Nanobody variants against an actinomycete pyridoxamine 5'-phosphate oxidase domain protein

The starting design is a 115-residue nanobody (VHH) that cannot be placed reliably on its target, a pyridoxamine 5'-phosphate oxidase N-terminal domain-containing protein from Actinomycetes. All structures here are computed, and every effect on binding is a prediction, not a measurement.

Target sequence: MTAPEELRAAKYVLLTTFRRDGSAVSTPVWILPAPGDELAIWTGEDTGKIKRIRRDNRVTLAPCTVRGRVLGETVEATARIGSREQTHWAARRILRKYGLIGLSVLAGSLLKNRRLGGVAVFLTL

Starting design: QLQLVESGGGLVQAGGSMRLSCAASRNIIGFLVGWHRQAPGKQRELVAKISSRGTYYADSVKGRFTISRDNTKNTVYLQMNSLKVEDTAVYYCAAFEVSKPKQYWGQGTQVTVSS

A model of the two together, with the target as the first chain:
Amino acid sequence: MTAPEELRAAKYVLLTTFRRDGSAVSTPVWILPAPGDELAIWTGEDTGKIKRIRRDNRVTLAPCTVRGRVLGETVEATARIGSREQTHWAARRILRKYGLIGLSVLAGSLLKNRRLGGVAVFLTL
Amino acid sequence: QLQLVESGGGLVQAGGSMRLSCAASRNIIGFLVGWHRQAPGKQRELVAKISSRGTYYADSVKGRFTISRDNTKNTVYLQMNSLKVEDTAVYYCAAFEVSKPKQYWGQGTQVTVSS
């Protein structure tokens, strides 16, 4: 199984983004397959991770446990921030893939933000 | 272990050019390598990155700086043209090993741009 195939099959990936000073920040996230052989995530954090990607769109991905222990090959990716419409697309995909657990995460974001919060990030390998 | 050694810094007049080198102790093909800088009293910031997938530049240096790599010499370069006093900083090489997430730093090289 190739690294891209492994990532598409994974439930969680460890996403590494970089601060202005070059230090790495790694966060386990749910991974979704996306059109055009891309991958996608939905993240409920609007400031840190997104700010880092806007500044430096070079990121890495690895399949991981929910707690972030790396399970396979880490690969480089290029990130782009999705539109509002693409964020809603990603939220719907979370519901389909993760069911009630996905619903609870999205509902929490809605209650906290009085709207569906978060943003989709699309990843090209 | 990976060791990174920067060289090429020094004093240059505004409008001038300078080339920095980052020599790695082993093959860097599977690495995301970048140049960062820290001016006095400022936070360290990314200047440029290179990997097998392409290059990235901070807005403040686009069109003036070029990052490149020579894999036969395990060396990454930063060509700096049209230098400004604001480019004065310590420049650091950093490498991120993609397959085993680990970050390595060089010791830095001083670049001073005089008016």

Numbering runs sequentially along each chain and follows no antibody scheme. Each mutant is made from, and compared with, the best design so far, called the template.

1. The V98W mutant is predicted to bind the target worse. The swap replaces a small branched side chain in CDR3 with a bulky indole. Neither version has a dependable pose, so contacts cannot explain the drop, and the starting design remains the template.

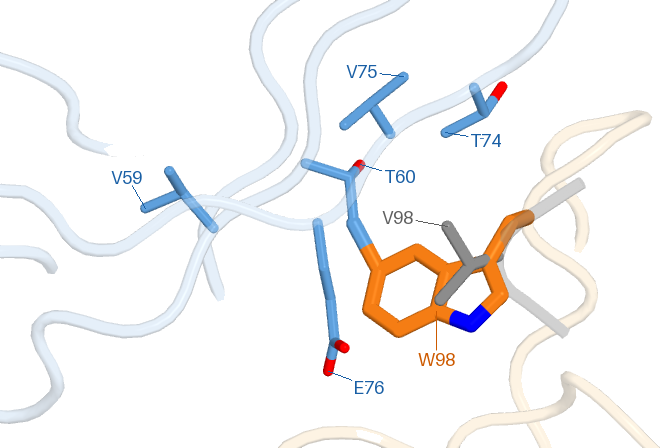
V98W near target T60, T74 and V75, with the old side chain in gray, the new one in orange and target residues in blue. The close-ups each come from a single predicted structure, whose polar contacts are dashed; a bond that most other predictions lack is treated as absent in the text.

2. With L32E and S51R, the binder is expected to hold the target less firmly. The pair adds a negative charge to CDR1 and a positive one to CDR2. The binder's placement stays uncertain and the two effects cannot be separated. Both swaps are dropped.

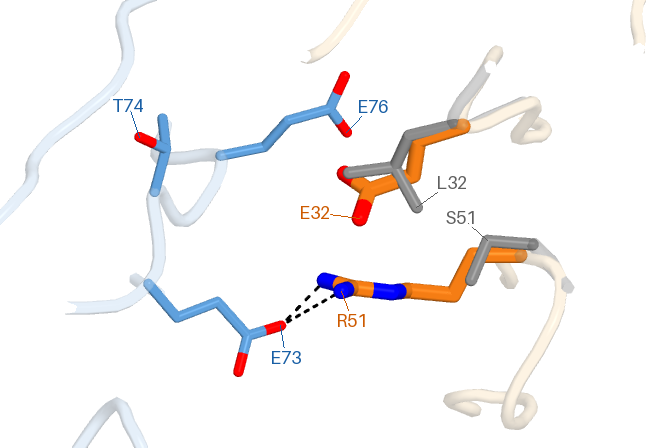
L32E and S51R near target E73, T74 and E76, with the old binder laid onto the new pose.

3. Carrying Q103Y, the modelled complex appears less stable than the template's. An aromatic ring replaces a flexible amide in CDR3, but there is still no trustworthy interface from which to read a cause. The binder keeps Q103.

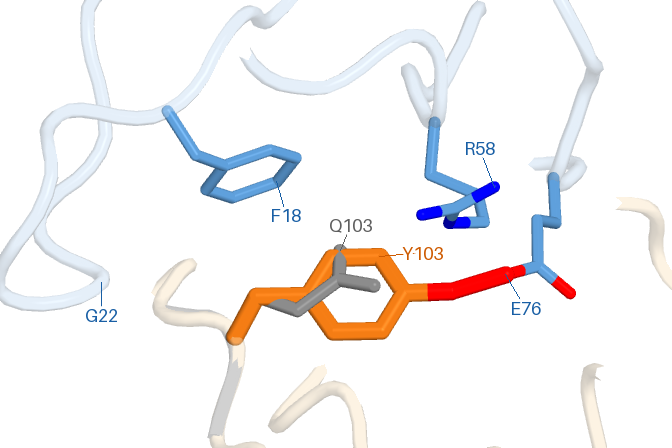
Q103Y with target F18, G22, R58 and E76, the old binder superimposed on the new pose.

4. If the binder takes on R53L and P101H, its engagement with the target is predicted to be enhanced. It now settles into a defined pose, where L53 in CDR2 rests against target E76 and A77, and H101 in CDR3 hydrogen-bonds to target T74. Leucine can cover the nonpolar parts of that strand, and histidine offers a polar ring that proline lacks. Either could account for the gain, and both enter the template.

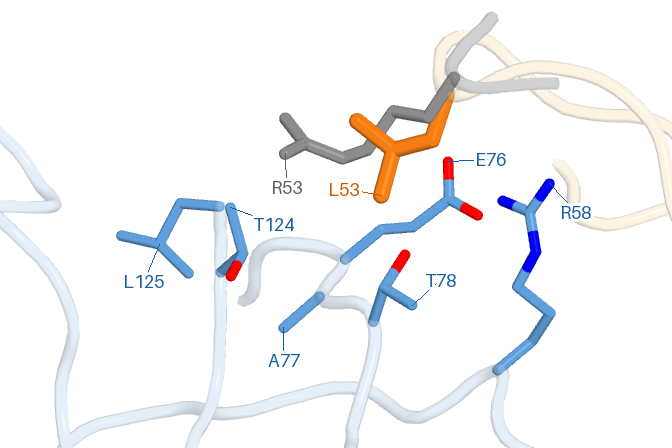
R53L beside target E76, A77, T78 and L125.

5. Grafting L32M onto the template improves its predicted grip on the target. In CDR1, L32 touches target F18, whereas M32 also reaches target R58 and E76. Binder K49 comes to lie against R58 as well. The longer, unbranched side chain probably fills the space between these residues more fully, and M32 is carried forward.

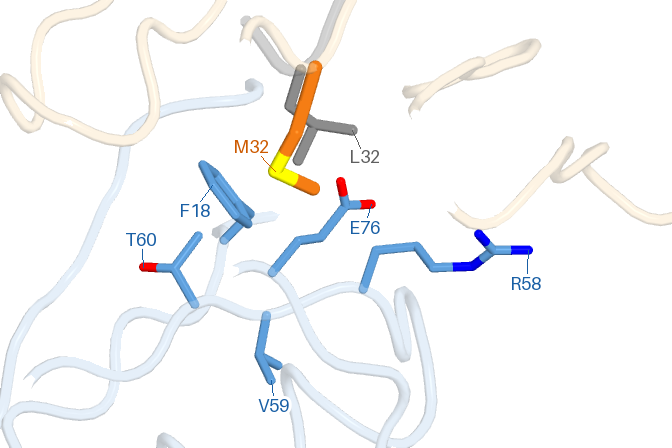
L32M among target F18, R58 and E76.

6. Within the binder, the M32Y swap decreases its computed affinity for the target. Tyrosine keeps methionine's partners, adds target V59 and T60, and hydrogen-bonds to the backbone of target V59 and A77. Binder E45 also meets target R20, but binder T55 loses its backbone hydrogen bond to target R58. The rigid ring may push CDR2 out of position, at a cost the added contacts do not repay. M32 stays.

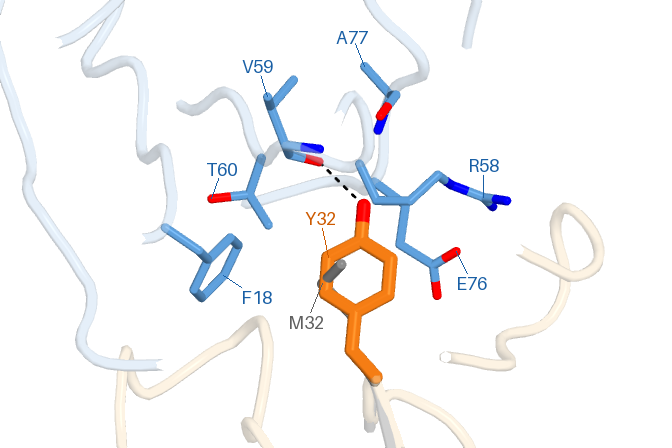
M32Y among target F18, R58, V59, T60 and A77.

7. The L53R mutant is expected to bind worse. Restoring arginine keeps the contact with target E76, trades A77 for L125, and forms hydrogen bonds with target R58 and the L125 backbone. The bond from binder T55 to R58 is again lost. This reversal shows that leucine matters in its own right, perhaps because a compact nonpolar group seats the loop better. L53 is retained.

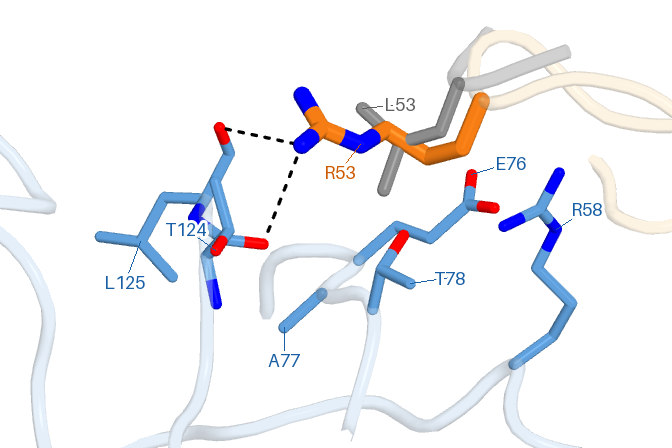
L53R beside target R58, E76, A77 and L125.

8. With Y56L, the modelled binder holds the target more firmly. Y56 in CDR2 hydrogen-bonds to the backbone of target R55, while L56 instead lies against target D56 and R58. Framework residue E45 also gains contact with target R20. An aliphatic side chain seems to fit along the carbon stems of these charged residues better than a long aromatic one. L56 joins the template.

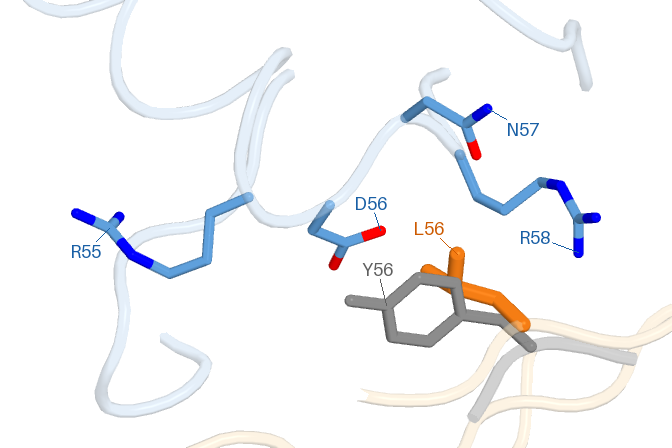
Y56L next to target R55, D56, N57 and R58.

9. Carrying G54Y and L56I, the complex is predicted to be far less stable than the template's. Both new side chains touch target R58, but the backbone hydrogen bonds from binder positions 54 and 55 to R58 disappear, and binder L53 leaves target E76 and A77. New hydrogen bonds from binder K49 to the R58 backbone and from binder H101 to target T74 do not compensate. The CDR2 turn may need glycine's flexibility, although neither swap is tested alone. Both are discarded.

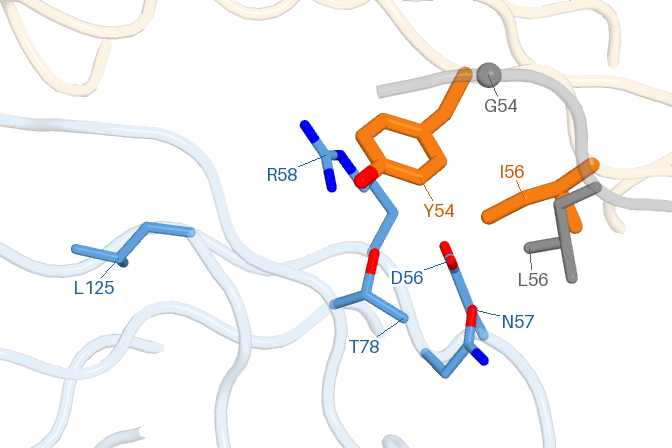
G54Y and L56I near target D56, R58, T78 and L125.

10. If the binder takes on L53D, its engagement is expected to be impaired. Leucine's packing against target E76 and A77 gives way to glancing contacts, though the backbone of binder S52 gains a hydrogen bond to E76. Aspartate is short and may be repelled by that glutamate. Since arginine also fares worse, the site appears to prefer a nonpolar side chain to either charge, and L53 stays.

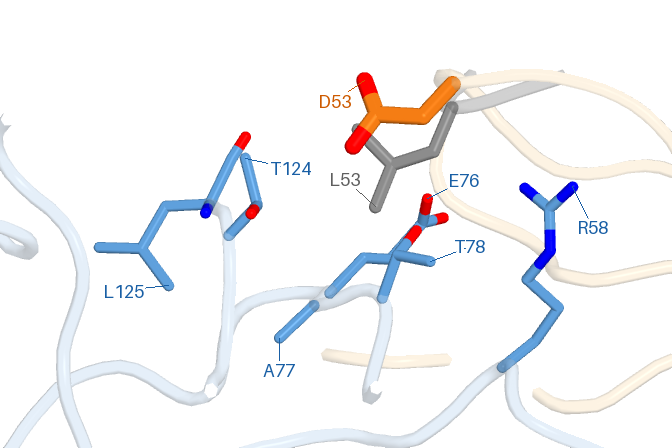
L53D beside target R58, E76, A77 and T78.

11. Grafting F96P onto the template greatly loosens its predicted grip. F96 in CDR3 sits against target F18, and with proline there the binder no longer has a reliable pose. Proline removes the aromatic contact and may also distort the backbone at the base of the loop. The template keeps F96.

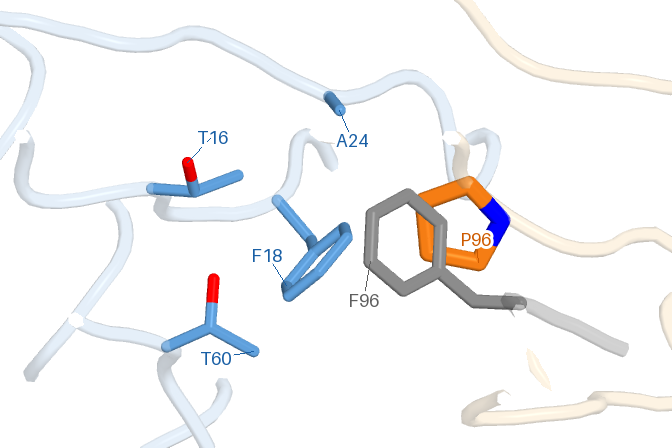
F96P facing target T16, F18, A24 and T60.

12. The S52K swap leaves the binder's computed affinity about the same. Serine and lysine alike only graze target E76 from this CDR2 position. The added positive charge forms no salt bridge, probably because the side chain points mostly into solvent. The template is unchanged.

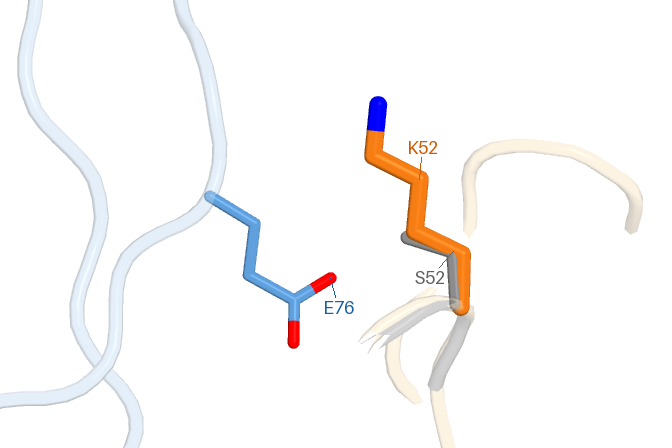
S52K near target E76.

13. The L56V mutant is predicted to bind about as well as the template. Valine keeps the contact with target R58 and gives up target D56, while binder M32 picks up target V59. A modest aliphatic group against R58 seems to be enough here. With no clear gain, L56 remains.

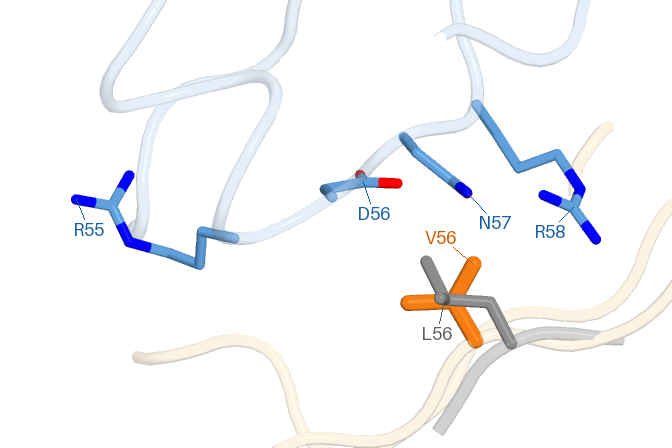
L56V next to target D56, N57 and R58.

14. With L56Y and V98M, the binder is expected to hold the target less firmly. Y56 leaves target D56 and R58 and only brushes R55. M98 keeps target T60 and T74, adding a backbone hydrogen bond to T74, but loses V75. Binder S52 and F96 gain contacts, while binder E45, L46 and G54 lose their links to target R20, D56 and R58, respectively. The tyrosine could explain the drop, given mutant 8, so the effect of V98M stays unknown. Neither swap is kept.

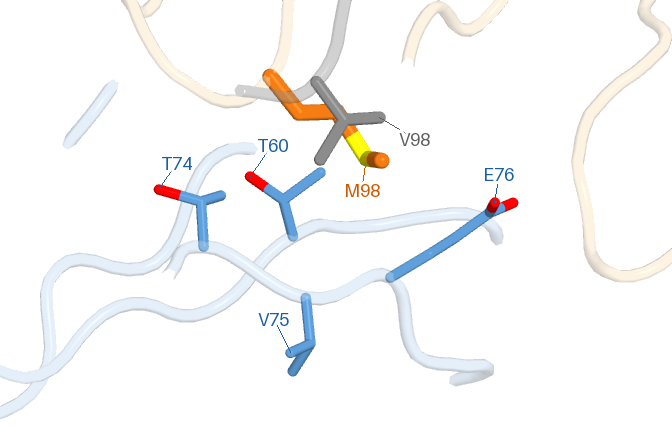
V98M beside target T60, T74, V75 and E76.

15. Carrying K49D, the modelled complex appears less stable. K49 in CDR2 forms a salt bridge with target D56 and lies along target R58, whereas aspartate pairs with R58 itself. The backbone bonds from binder G54 and T55 to R58 vanish, as does the contact of binder L46 with target D56, despite gains at binder S52 and F96. The new salt bridge may draw the arginine away from the CDR2 backbone. K49 stays.

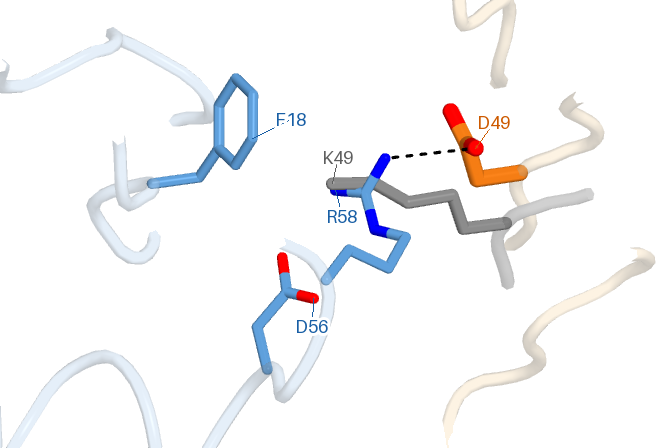
K49D among target F18, D56 and R58.

16. If the binder takes on F96S, its predicted engagement is severely impaired. Serine scarcely reaches target F18, and the losses spread: binder L56 parts from target R58, binder V98 from target T60, and binder H101 from target S26. Serine lacks proline's backbone constraints, so the missing ring is the likely common cause of both large drops at this position. F96 is retained.

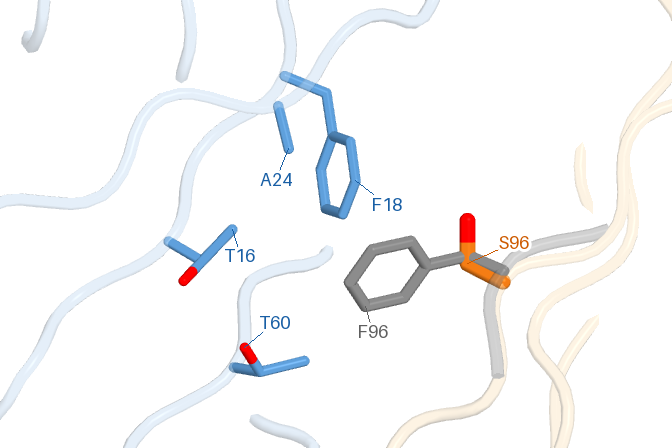
F96S facing target T16, F18, A24 and T60.

17. Grafting K49V onto the template sharply loosens its computed grip. Valine cannot replace lysine's salt bridge to target D56, and the binder can no longer be placed with confidence. Together with K49D, this suggests that the position needs reach, positive charge or both. The swap is dropped.

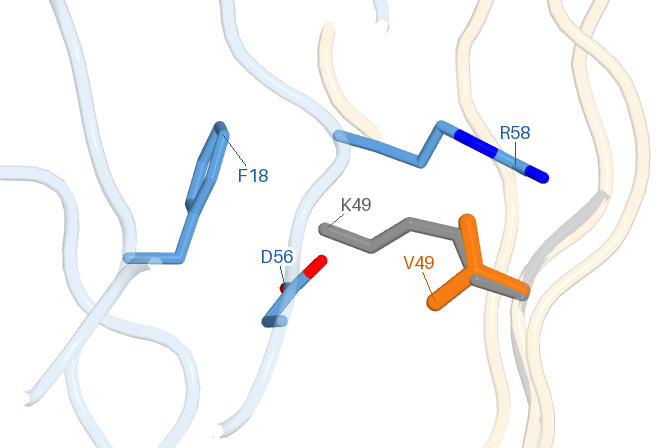
K49V with target F18, D56 and R58, the mutant laid onto the earlier design's pose.

18. Within the binder, the S52N swap does not appreciably alter predicted affinity. Asparagine, like serine and lysine, makes only marginal contact with target E76, which fits a tolerant position at the rim of the interface. S52 stays.

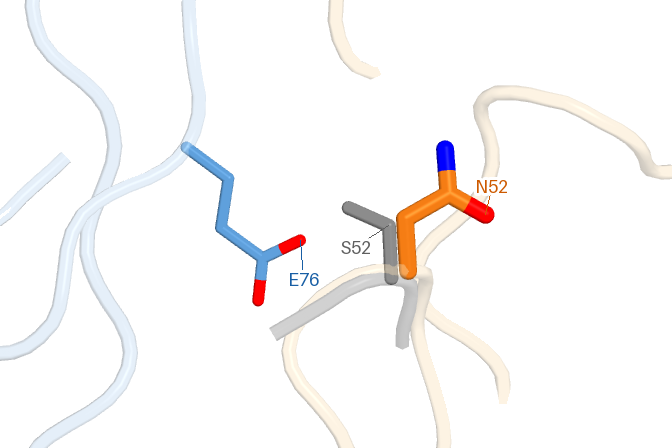
S52N near target E76.

The best design overall is mutant 8, which carries L32M, R53L, Y56L and P101H. It is predicted to bind far better than the starting design, and its interface is modelled with confidence.

Final design: QLQLVESGGGLVQAGGSMRLSCAASRNIIGFMVGWHRQAPGKQRELVAKISSLGTLYADSVKGRFTISRDNTKNTVYLQMNSLKVEDTAVYYCAAFEVSKHKQYWGQGTQVTVSS

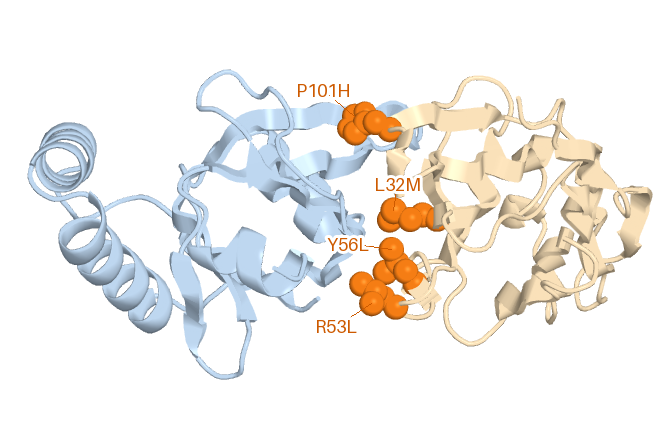
The whole final complex, with the target in pale blue, the binder in pale orange and the side chains that differ from the start as orange spheres.

The predictions favor a binder built around target F18, D56, R58 and E76. The clearest needs are an aromatic ring at binder position 96 against target F18, and a lysine at 49 that pairs with target D56 and lies along R58. Around these, they favor flexible methionine at binder position 32, nonpolar leucine at 53, and leucine or valine at 56, with the backbone of binder G54 and T55 free to hydrogen-bond to target R58. Position 52 accepts each polar side chain tried.

In the final model, binder V98 covers target T60, T74 and V75, binder H101 hydrogen-bonds to target T16 and S26, and binder S51 to target E76. Binder Q103 and framework residues H36, Q43 to L46 and W105 meet target R20 to G22. None of these binder positions is tested alone in a defined pose.

The predictions argue against removing the ring at 96, shortening or reversing the charge of the side chain at 49, placing a charge at 53, or using tyrosine at 32 or 56 and possibly at 54. Extra hydrogen bonds or salt bridges appear to be a poor trade whenever they cost CDR2 its backbone hold on target R58.